Antibody mutations against a Solanoideae EMBRYO DEFECTIVE 1674-like protein

The target is an EMBRYO DEFECTIVE 1674-like protein from Solanoideae, possibly a single domain of it: MAEANSFTLSSSFLKQVYLYDWWLIKADIGDGSKRLGVGGFTAKERPDGRVFHSTTIAKRRDTTTLVTVDGITILLSGFINRCRTLQNGFSSEVLKLF

The starting antibody Fv, with heavy (H:) and light (L:) chains each numbered sequentially, is: VH: QVQLQESGPGLVKPSETLSLTCTVSGGSISSSDNDWGWIRQPPGKGLEWIGSIDYSETTNYNPSLKSRVTISVDTSKNQFSLKMNSMTAADTAVYYCARYDNSQPIGDVYVPLLTIDYWGQGTLVTVSS VL: QSALTQPPSVSGAPGQRVAISCTGSSANIGSYLVVHWYQQLPRTAPKLLIYGNNKRPSGVPDRFSGSQSGTSASLVITGLQPEDEADYFCQSYDYSINRSVFGTGTKVTVL

Predicted structure:
């Protein structure tokens, strides 16, 4: 049997990110258009959590799960931060989708 | 313009397997902006979703059909396919292939909605001895 | 349960207004109901008419409009014309069960 363990240990293709107190962001894709992204804290408790900002969201898999174009699975906890989302220039129409 | 064209047999005997192919022109089947689906409509009746496949080849199937349905993609031919086993007379319907768009504009931002923006013309499949 | 409910038919005279309801349950698509509408002319494939509750794709006349409130969405046709005689289906994606859900369909008859 080949060294499957060393190969899996050298790979980081398990790319899951949990986001707390999350909000929407606009990702610029370089052609002037804006695509939907998401930000949030990576830990439930604020002192230990860092802010994460995603690339473009490729699809929504369910009510709490998003997948980015670069293959990151984002797991959303709790309700959307409406205040931060509106501050990022989103309309209430887009906010209602979440 | 994106166009979708179904191809396959119009007549299938009971208990046999249906195989349909959808050829996509004017767009790439491997784009992360799209999912690809199969939908059927029995004569005079409503629309029934069969299933879909995305660019990463992740599939979702109607639970009532899941045990006998397979959807696959062939990126080299820009095609996706439906295989449905154990056909019965109840499976007689017009079968549509469809493109789901995950990139629709709302205001100044593109959001991933699952809208069917293109349908094939449909192909009637009759299950009869 | 997993279908969106529509009236089986509505009718109106040319120039009048008709409305088609599309109702889901609060458990599946209620609070986040995003509805798309398709027009199916006789013996043809469906065609996208309204997306995202109220957005018209290019080429769709402004006499077609959509709205959403609670667990219900509505398609309104004003200035009804003979060519509007068709079947109309709503559709939503139910993220709780990861599947596309169609309405039961509404036949619009122009008198």
């Amino acid at each position: 049997m080949a060294e499957a363990n060393s190969f899996t240990l050298s790979s980081s293709f398990l790319k899951q990110v949990y986001l707390y107190d999350w909000w929407l962001i606009k990702a610029d894709i370089g052609d002037g258009s804006k695509r939907l992204g998401v930000g949030g804290f990576t830990a439930k408790e604020r002192p230990d959590g860092r802010v994460f900002h995603s690339t473009t969201i490729a699809k929504r898999r369910d009510t709490t799960t998003l997948v980015t174009v670069d293959g990151i699975t984002i797991l959303l906890s709790g309700f959307i931060n409406r205040c931060r989302t509106l501050q990022n220039g989103f309309s209430s129409e887009v906010l209602k989708l979440f | 313009q994106v166009q979708l064209q179904e191809s396959g047999p119009g007549l299938v005997k009971p208990s046999e397997t249906l195989s349909l192919t959808c050829t996509v022109s004017g767009g790439s089947i491997s784009s992360s902006d799209n999912d690809w689906g199969w939908i059927r409509q029995p004569p005079g009746k409503g629309l029934e979703w069969i299933g879909s496949i995305d660019y990463s080849e992740t599939t979702n199937y109607n639970p009532s059909l899941k045990s006998r349905v397979t959807i696959s993609v062939d990126t080299s031919k820009n095609q996706f396919s439906l295989k449905m086993n154990s056909m019965t007379a109840a499976d007689t319907a017009v079968y549509y292939c469809a493109r789901y768009d995950n990139s629709q504009p709302i205001g100044d931002v593109y959001v991933p909605l699952l809208t069917i923006d293109y349908w094939g013309q449909g192909t009637l499949v009759t299950v009869s001895s | 349960q997993s279908a969106l409910t529509q009236p089986p038919s509505v009718s109106g005279a040319p120039g009048q207004r008709v409305a088609i309801s599309c109702t889901g349950s609060s458990a599946n698509i209620g609070s986040y109901l995003v509805v798309h509408w398709y027009q199916q002319l006789p013996r043809t494939a469906p065609k996208l008419l309204i997306y995202g509750n109220n957005k018209r794709p290019s080429g769709v006349p402004d006499r077609f409009s959509g709205s959403q409130s609670g667990t219900s969405a509505s398609l309104v046709i004003t200035g009804l014309q003979p060519e509007d005689e068709a079947d109309y289906f709503c559709q939503s994606y139910d993220y709780s069960i990861n599947r596309s859900v169609f309405g039961t369909g509404t036949k619009v008859t122009v008198l």

Every structure and mutational effect described here is predicted by computation, and none is measured.

The first mutant changes V to I at position L:34 in CDR-L1, where the valine rests against L97 on a target helix (target residues carry no prefix). At a quick pass, the mutation seems neutral for predicted binding. Isoleucine keeps the same hydrophobic contact, so its extra carbon apparently adds little. The starting sequence remains the working design.

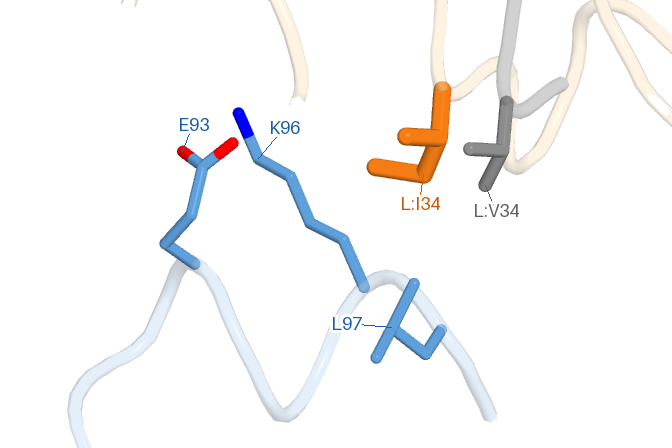
V to I at L:34 near target E93, K96 and L97, with the old side chain gray, the new one orange and target residues blue. Here and below, any dashes link polar atoms that lie close in one sampled model; the description keeps to bonds found in a majority of the models.

The next mutant changes I to T at L:29, a CDR-L1 position with no steady contact with the target. In simulations of the complex, it is predicted to bind more favorably than the working design. Threonine makes no steady contact either, so the interface does not explain the gain. The mutation is carried forward.

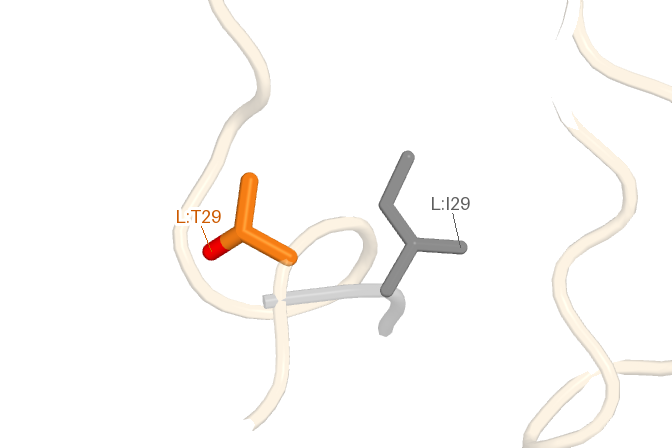
I to T at L:29, with no target residue close enough to draw.

In CDR-H1, H:D33 forms a salt bridge with target R35. With D to E at this position, the binder's predicted hold is about the same. Glutamate keeps the bridge, which suggests that the arginine accommodates either length of acid. Aspartate stays.

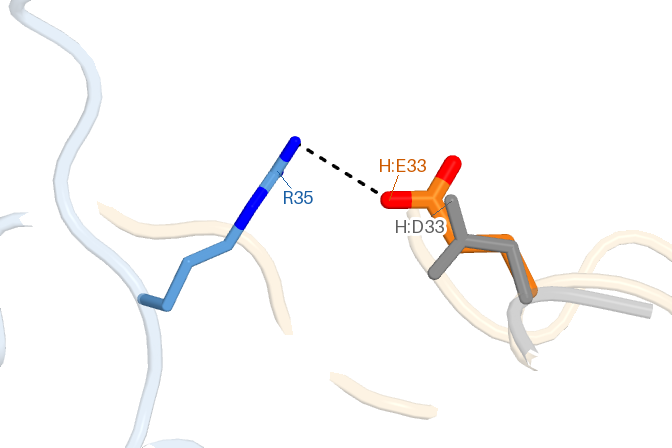
D to E at H:33, beside target R35.

H:Y110 in CDR-H3 lies against target S33, and its backbone hydrogen-bonds to the backbone of K34 and L36. Carrying Y to F here, the binder is predicted to bind much like the working design. The K34 bond survives, while the S33 contact and L36 bond drop out. The hydroxyl seems dispensable, but the mutation is not adopted.

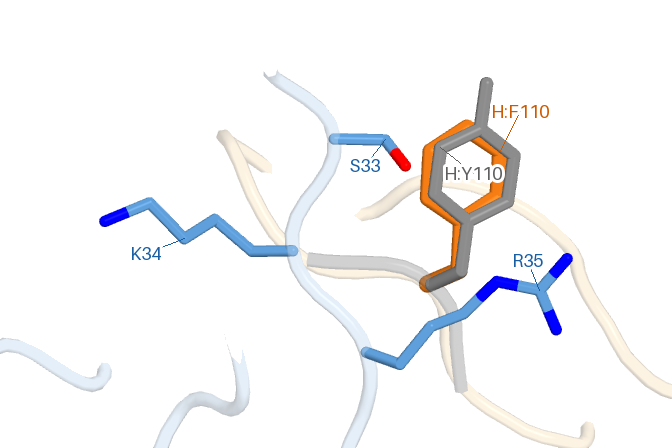
Y to F at H:110, with target S33, K34 and R35.

Another mutant changes Y to E at L:95 in CDR-L3, where the ring leans on target R60 and D62. Predicted affinity falls far below that of the working design. The glutamate sits against D62 and T63. Elsewhere, H:D54 and H:S56 lose their polar bonds to R61 and H:V111 leaves L97, although H:V109 picks up L36 and L:V34 meets L97. In this setting the acid may be poorly placed, close to the like charge of D62. Tyrosine is kept.

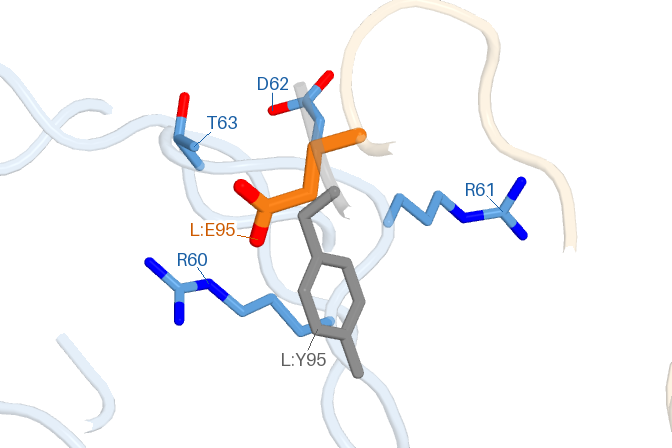
Y to E at L:95, with target R60, R61, D62 and T63.

L:Y32 in CDR-L1 covers K96 and L97 on the target helix. A first look at Y to L here suggests that it hurts predicted binding. Leucine makes no steady contact, and gains by H:V109 on L36 and L:V34 on L97 do not compensate. The longer, flat ring probably reaches a surface that leucine cannot, and the working design retains it.

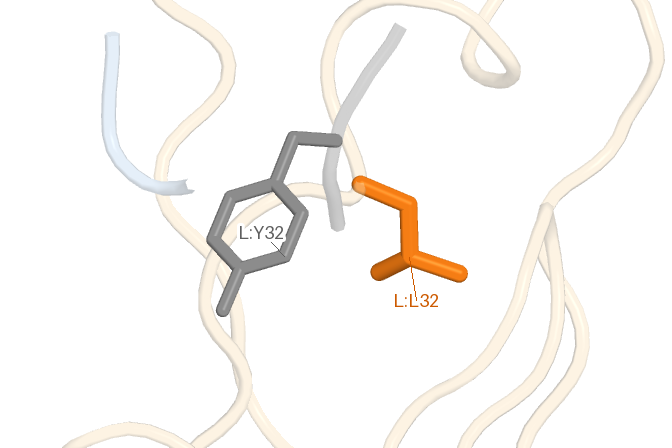
Y to L at L:32, with the old binder laid onto the new pose and no target residue close enough to draw.

H:S103 in CDR-H3 only grazes target R35 in the working design. In simulations, the mutant with S to G at this position is predicted to bind about as favorably. Glycine has no steady contact, while H:V109 gains L36 and H:P112 gains R60. The serine appears to contribute little, and the working design is unchanged.

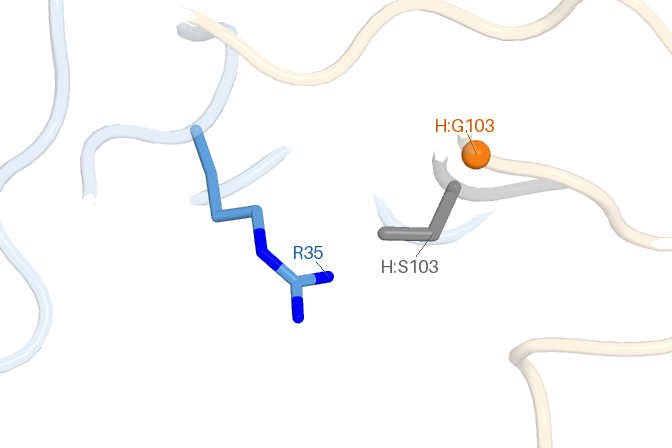
S to G at H:103, near target R35.

The next mutant combines L to Y at H:113 in CDR-H3 with Y to K at L:95. The leucine touches target L97, and the tyrosine touches R60 and D62. The predicted hold is far weaker. The complex has no reliable pose, so new contacts cannot be read. Crowding at L97 or a positive charge near R60 could be responsible, but the effects cannot be separated. Both mutations are dropped.

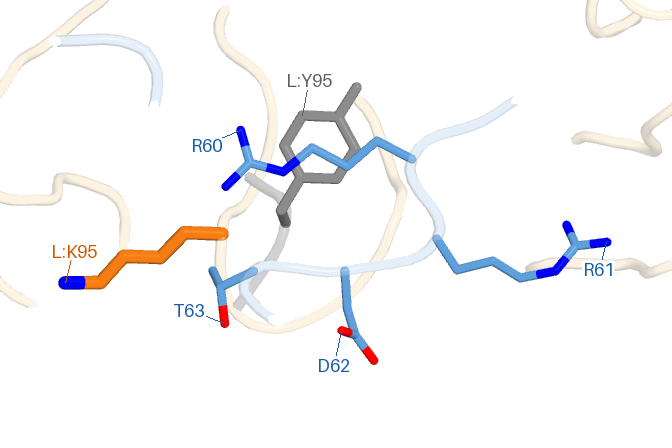
Y to K at L:95, laid onto the earlier design's pose, with target R60, R61, D62 and T63.

L to F at H:113 comes paired with K to Y at L:55 in CDR-L2. The leucine sits on target L97, and the lysine forms a salt bridge with E93. Carrying both, the binder is predicted to bind worse than the working design. Phenylalanine still touches L97, but tyrosine merely brushes E93. H:I106 also leaves E93 and H:S56 loses its bond to R61, while H:V109 gains L36. The missing salt bridge is a plausible cause, though the larger ring at H:113 may share the blame. Neither is kept.

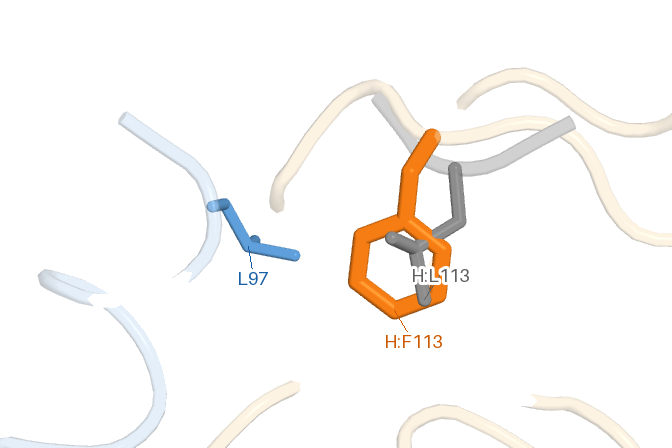
L to F at H:113, against target L97.

Another mutant changes S to V at H:32 in CDR-H1 and S to F at H:103. These serines make only glancing contact, with target A58 and R35 respectively. Predicted affinity stands above that of the working design. Both new side chains settle against A58, and H:V109 gains L36. Covering this small nonpolar strand residue with hydrophobic groups probably helps, although neither mutation can be credited alone. Both join the working design.

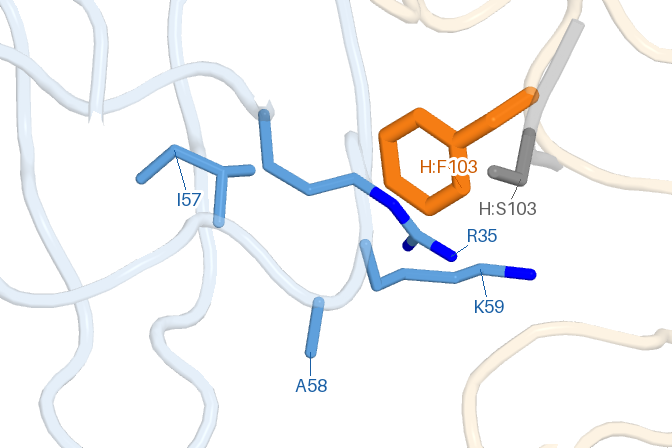
S to F at H:103, with target R35, I57, A58 and K59.

Within CDR-H3, G to D at H:107 is combined with Y to E at H:110. The glycine has no steady contact, while the tyrosine touches target S33 and R35 and bonds to K34 through its backbone. On a quick pass, the pair seems neutral for predicted binding. H:E110 gives up S33 but keeps the backbone bond and forms a salt bridge with R35. H:D107 hydrogen-bonds to S91 but lies near the like charge of E93, so gains and costs may cancel. The pair is set aside.

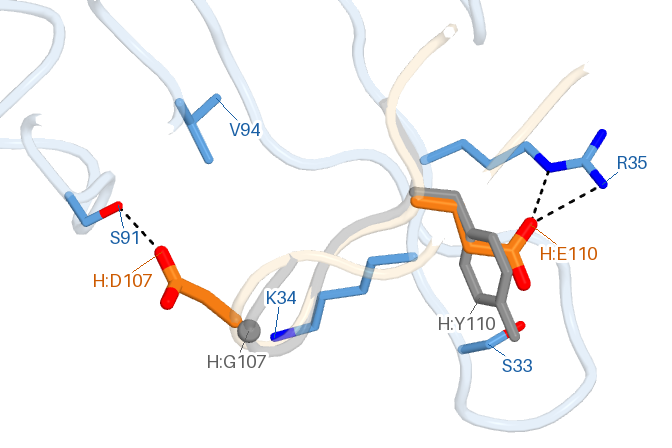
Y to E at H:110 and G to D at H:107, with target S33, K34, R35, S91 and V94.

Y to E at H:110 returns with P to I at H:105, again replacing the ring that touches S33 and R35, along with a CDR-H3 proline that has no steady contact. In simulations, this mutant is expected to bind about as favorably as the working design. Isoleucine finds no lasting partner, while glutamate bridges to R35 and bonds through its backbone to K34 and L36. H:F103 gains I57, H:V109 trades L36 for K26, and H:L113 leaves L97. The tolerance of H:110 may reflect the K34 backbone bond, which every residue tried there preserves. Neither mutation is adopted.

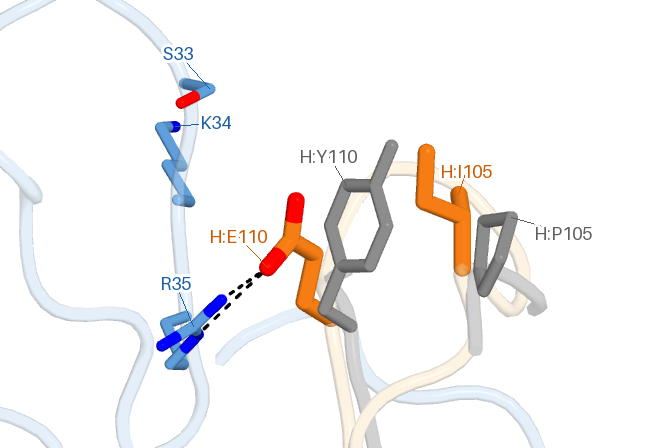
Y to E at H:110 and P to I at H:105, with target S33, K34 and R35.

The next mutant changes T to I at H:58 in CDR-H2 and G to Y at L:52 in CDR-L2. The threonine lies against target R61, and the glycine just reaches E93. The predicted hold is essentially unchanged. The new tyrosine covers E93 and L97 and hydrogen-bonds to the E93 backbone, and H:Y110 regains its L36 bond. However, isoleucine only skims R61, H:D54 loses a salt bridge with K59, H:V109 leaves L36 and L:Y32 leaves L97. Contacts seem to be exchanged for no net benefit, and the working design stands.

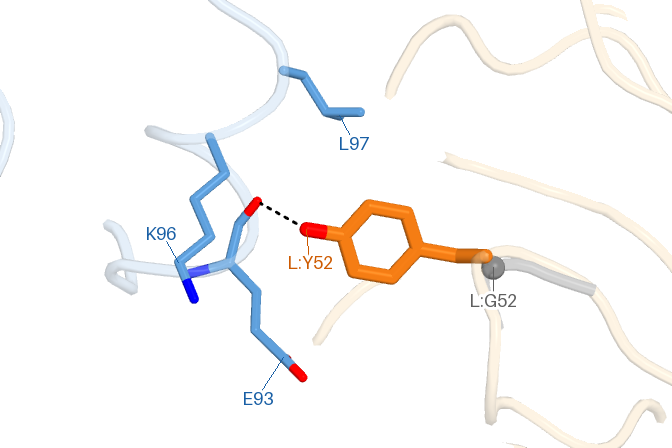
G to Y at L:52, with target E93, K96 and L97.

P to I at H:112 in CDR-H3 is paired with Y to E at L:95. The proline touches target L36, R60 and F98, and the tyrosine touches R60 and D62. Carrying both, the binder is predicted to bind better than the working design. Isoleucine lies against I57 and K59, and glutamate against R60. H:Y55 gains A58 and H:Y110 regains its L36 bond, while H:V109 leaves L36 and H:L113 leaves L97. This same glutamate does far worse in the earlier single mutant, where it contacts D62. Replacing the proline may let the acid settle by the arginine instead, but the background now also includes H:V32 and H:F103, so the cause is uncertain. Both mutations are carried forward.

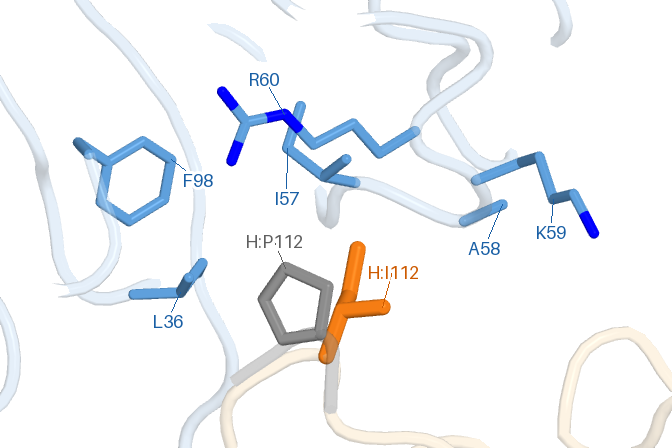
P to I at H:112, with target L36, I57, A58, K59, R60 and F98.

A further mutant changes V to E at H:32, where the valine sits on target A58. Predicted affinity is about level with that of the working design. Glutamate contacts V69 instead, and H:Y55 also leaves A58. Valine is therefore probably not essential here, though it stays.

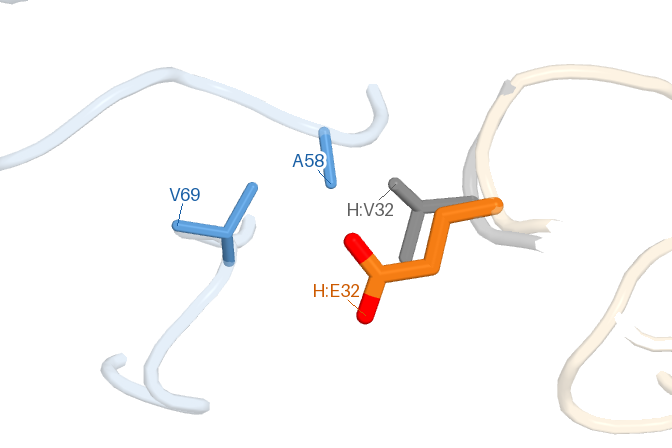
V to E at H:32, with target A58 and V69.

The best design overall carries I to T at L:29, S to V at H:32, S to F at H:103, P to I at H:112 and Y to E at L:95. It is predicted to bind far better than the start, with a confidently modelled interface, and its sequence is: VH: QVQLQESGPGLVKPSETLSLTCTVSGGSISSVDNDWGWIRQPPGKGLEWIGSIDYSETTNYNPSLKSRVTISVDTSKNQFSLKMNSMTAADTAVYYCARYDNFQPIGDVYVILLTIDYWGQGTLVTVSS VL: QSALTQPPSVSGAPGQRVAISCTGSSANTGSYLVVHWYQQLPRTAPKLLIYGNNKRPSGVPDRFSGSQSGTSASLVITGLQPEDEADYFCQSYDESINRSVFGTGTKVTVL

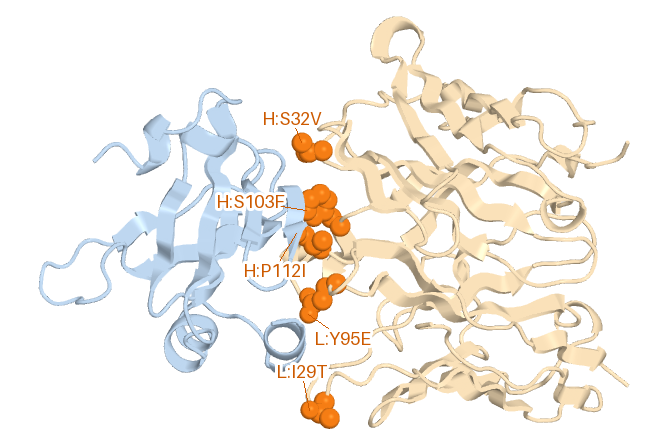
The whole final complex, with the target pale blue, the binder pale orange and side chains that differ from the start as orange spheres.

The predictions favor a binder that meets the target's basic strand residues with acids: H:D33 at R35, H:D108 at K26, and H:D35 and H:D54 at K59. CDR-H3 supplies much of the nonpolar contact, with H:I106 on E93 and V94, H:V109 on K34, R35 and F90, H:V111 on L36, V94 and L97, and H:I112 on I57 and K59. H:F103 ends up against R35 and H:V32 on A58, a hydrophobic pair favored over the serines. H:110 pairs its backbone with the target strand and appears tolerant in its side chain, while L:N98 bonds to the R61 backbone.

At the helix, the models favor an aromatic ring at L:32 over K96 and L97 and a positive charge at L:55 facing E93. They also prefer threonine at L:29, for no evident reason. They argue against leucine at L:32 and, less firmly, against aromatics at H:113 or lysine at L:95, which are tested only in pairs. Glutamate at L:95 is best transferred together with H:I112 and the rest of this design, since in the earlier background it sharply lowers predicted binding.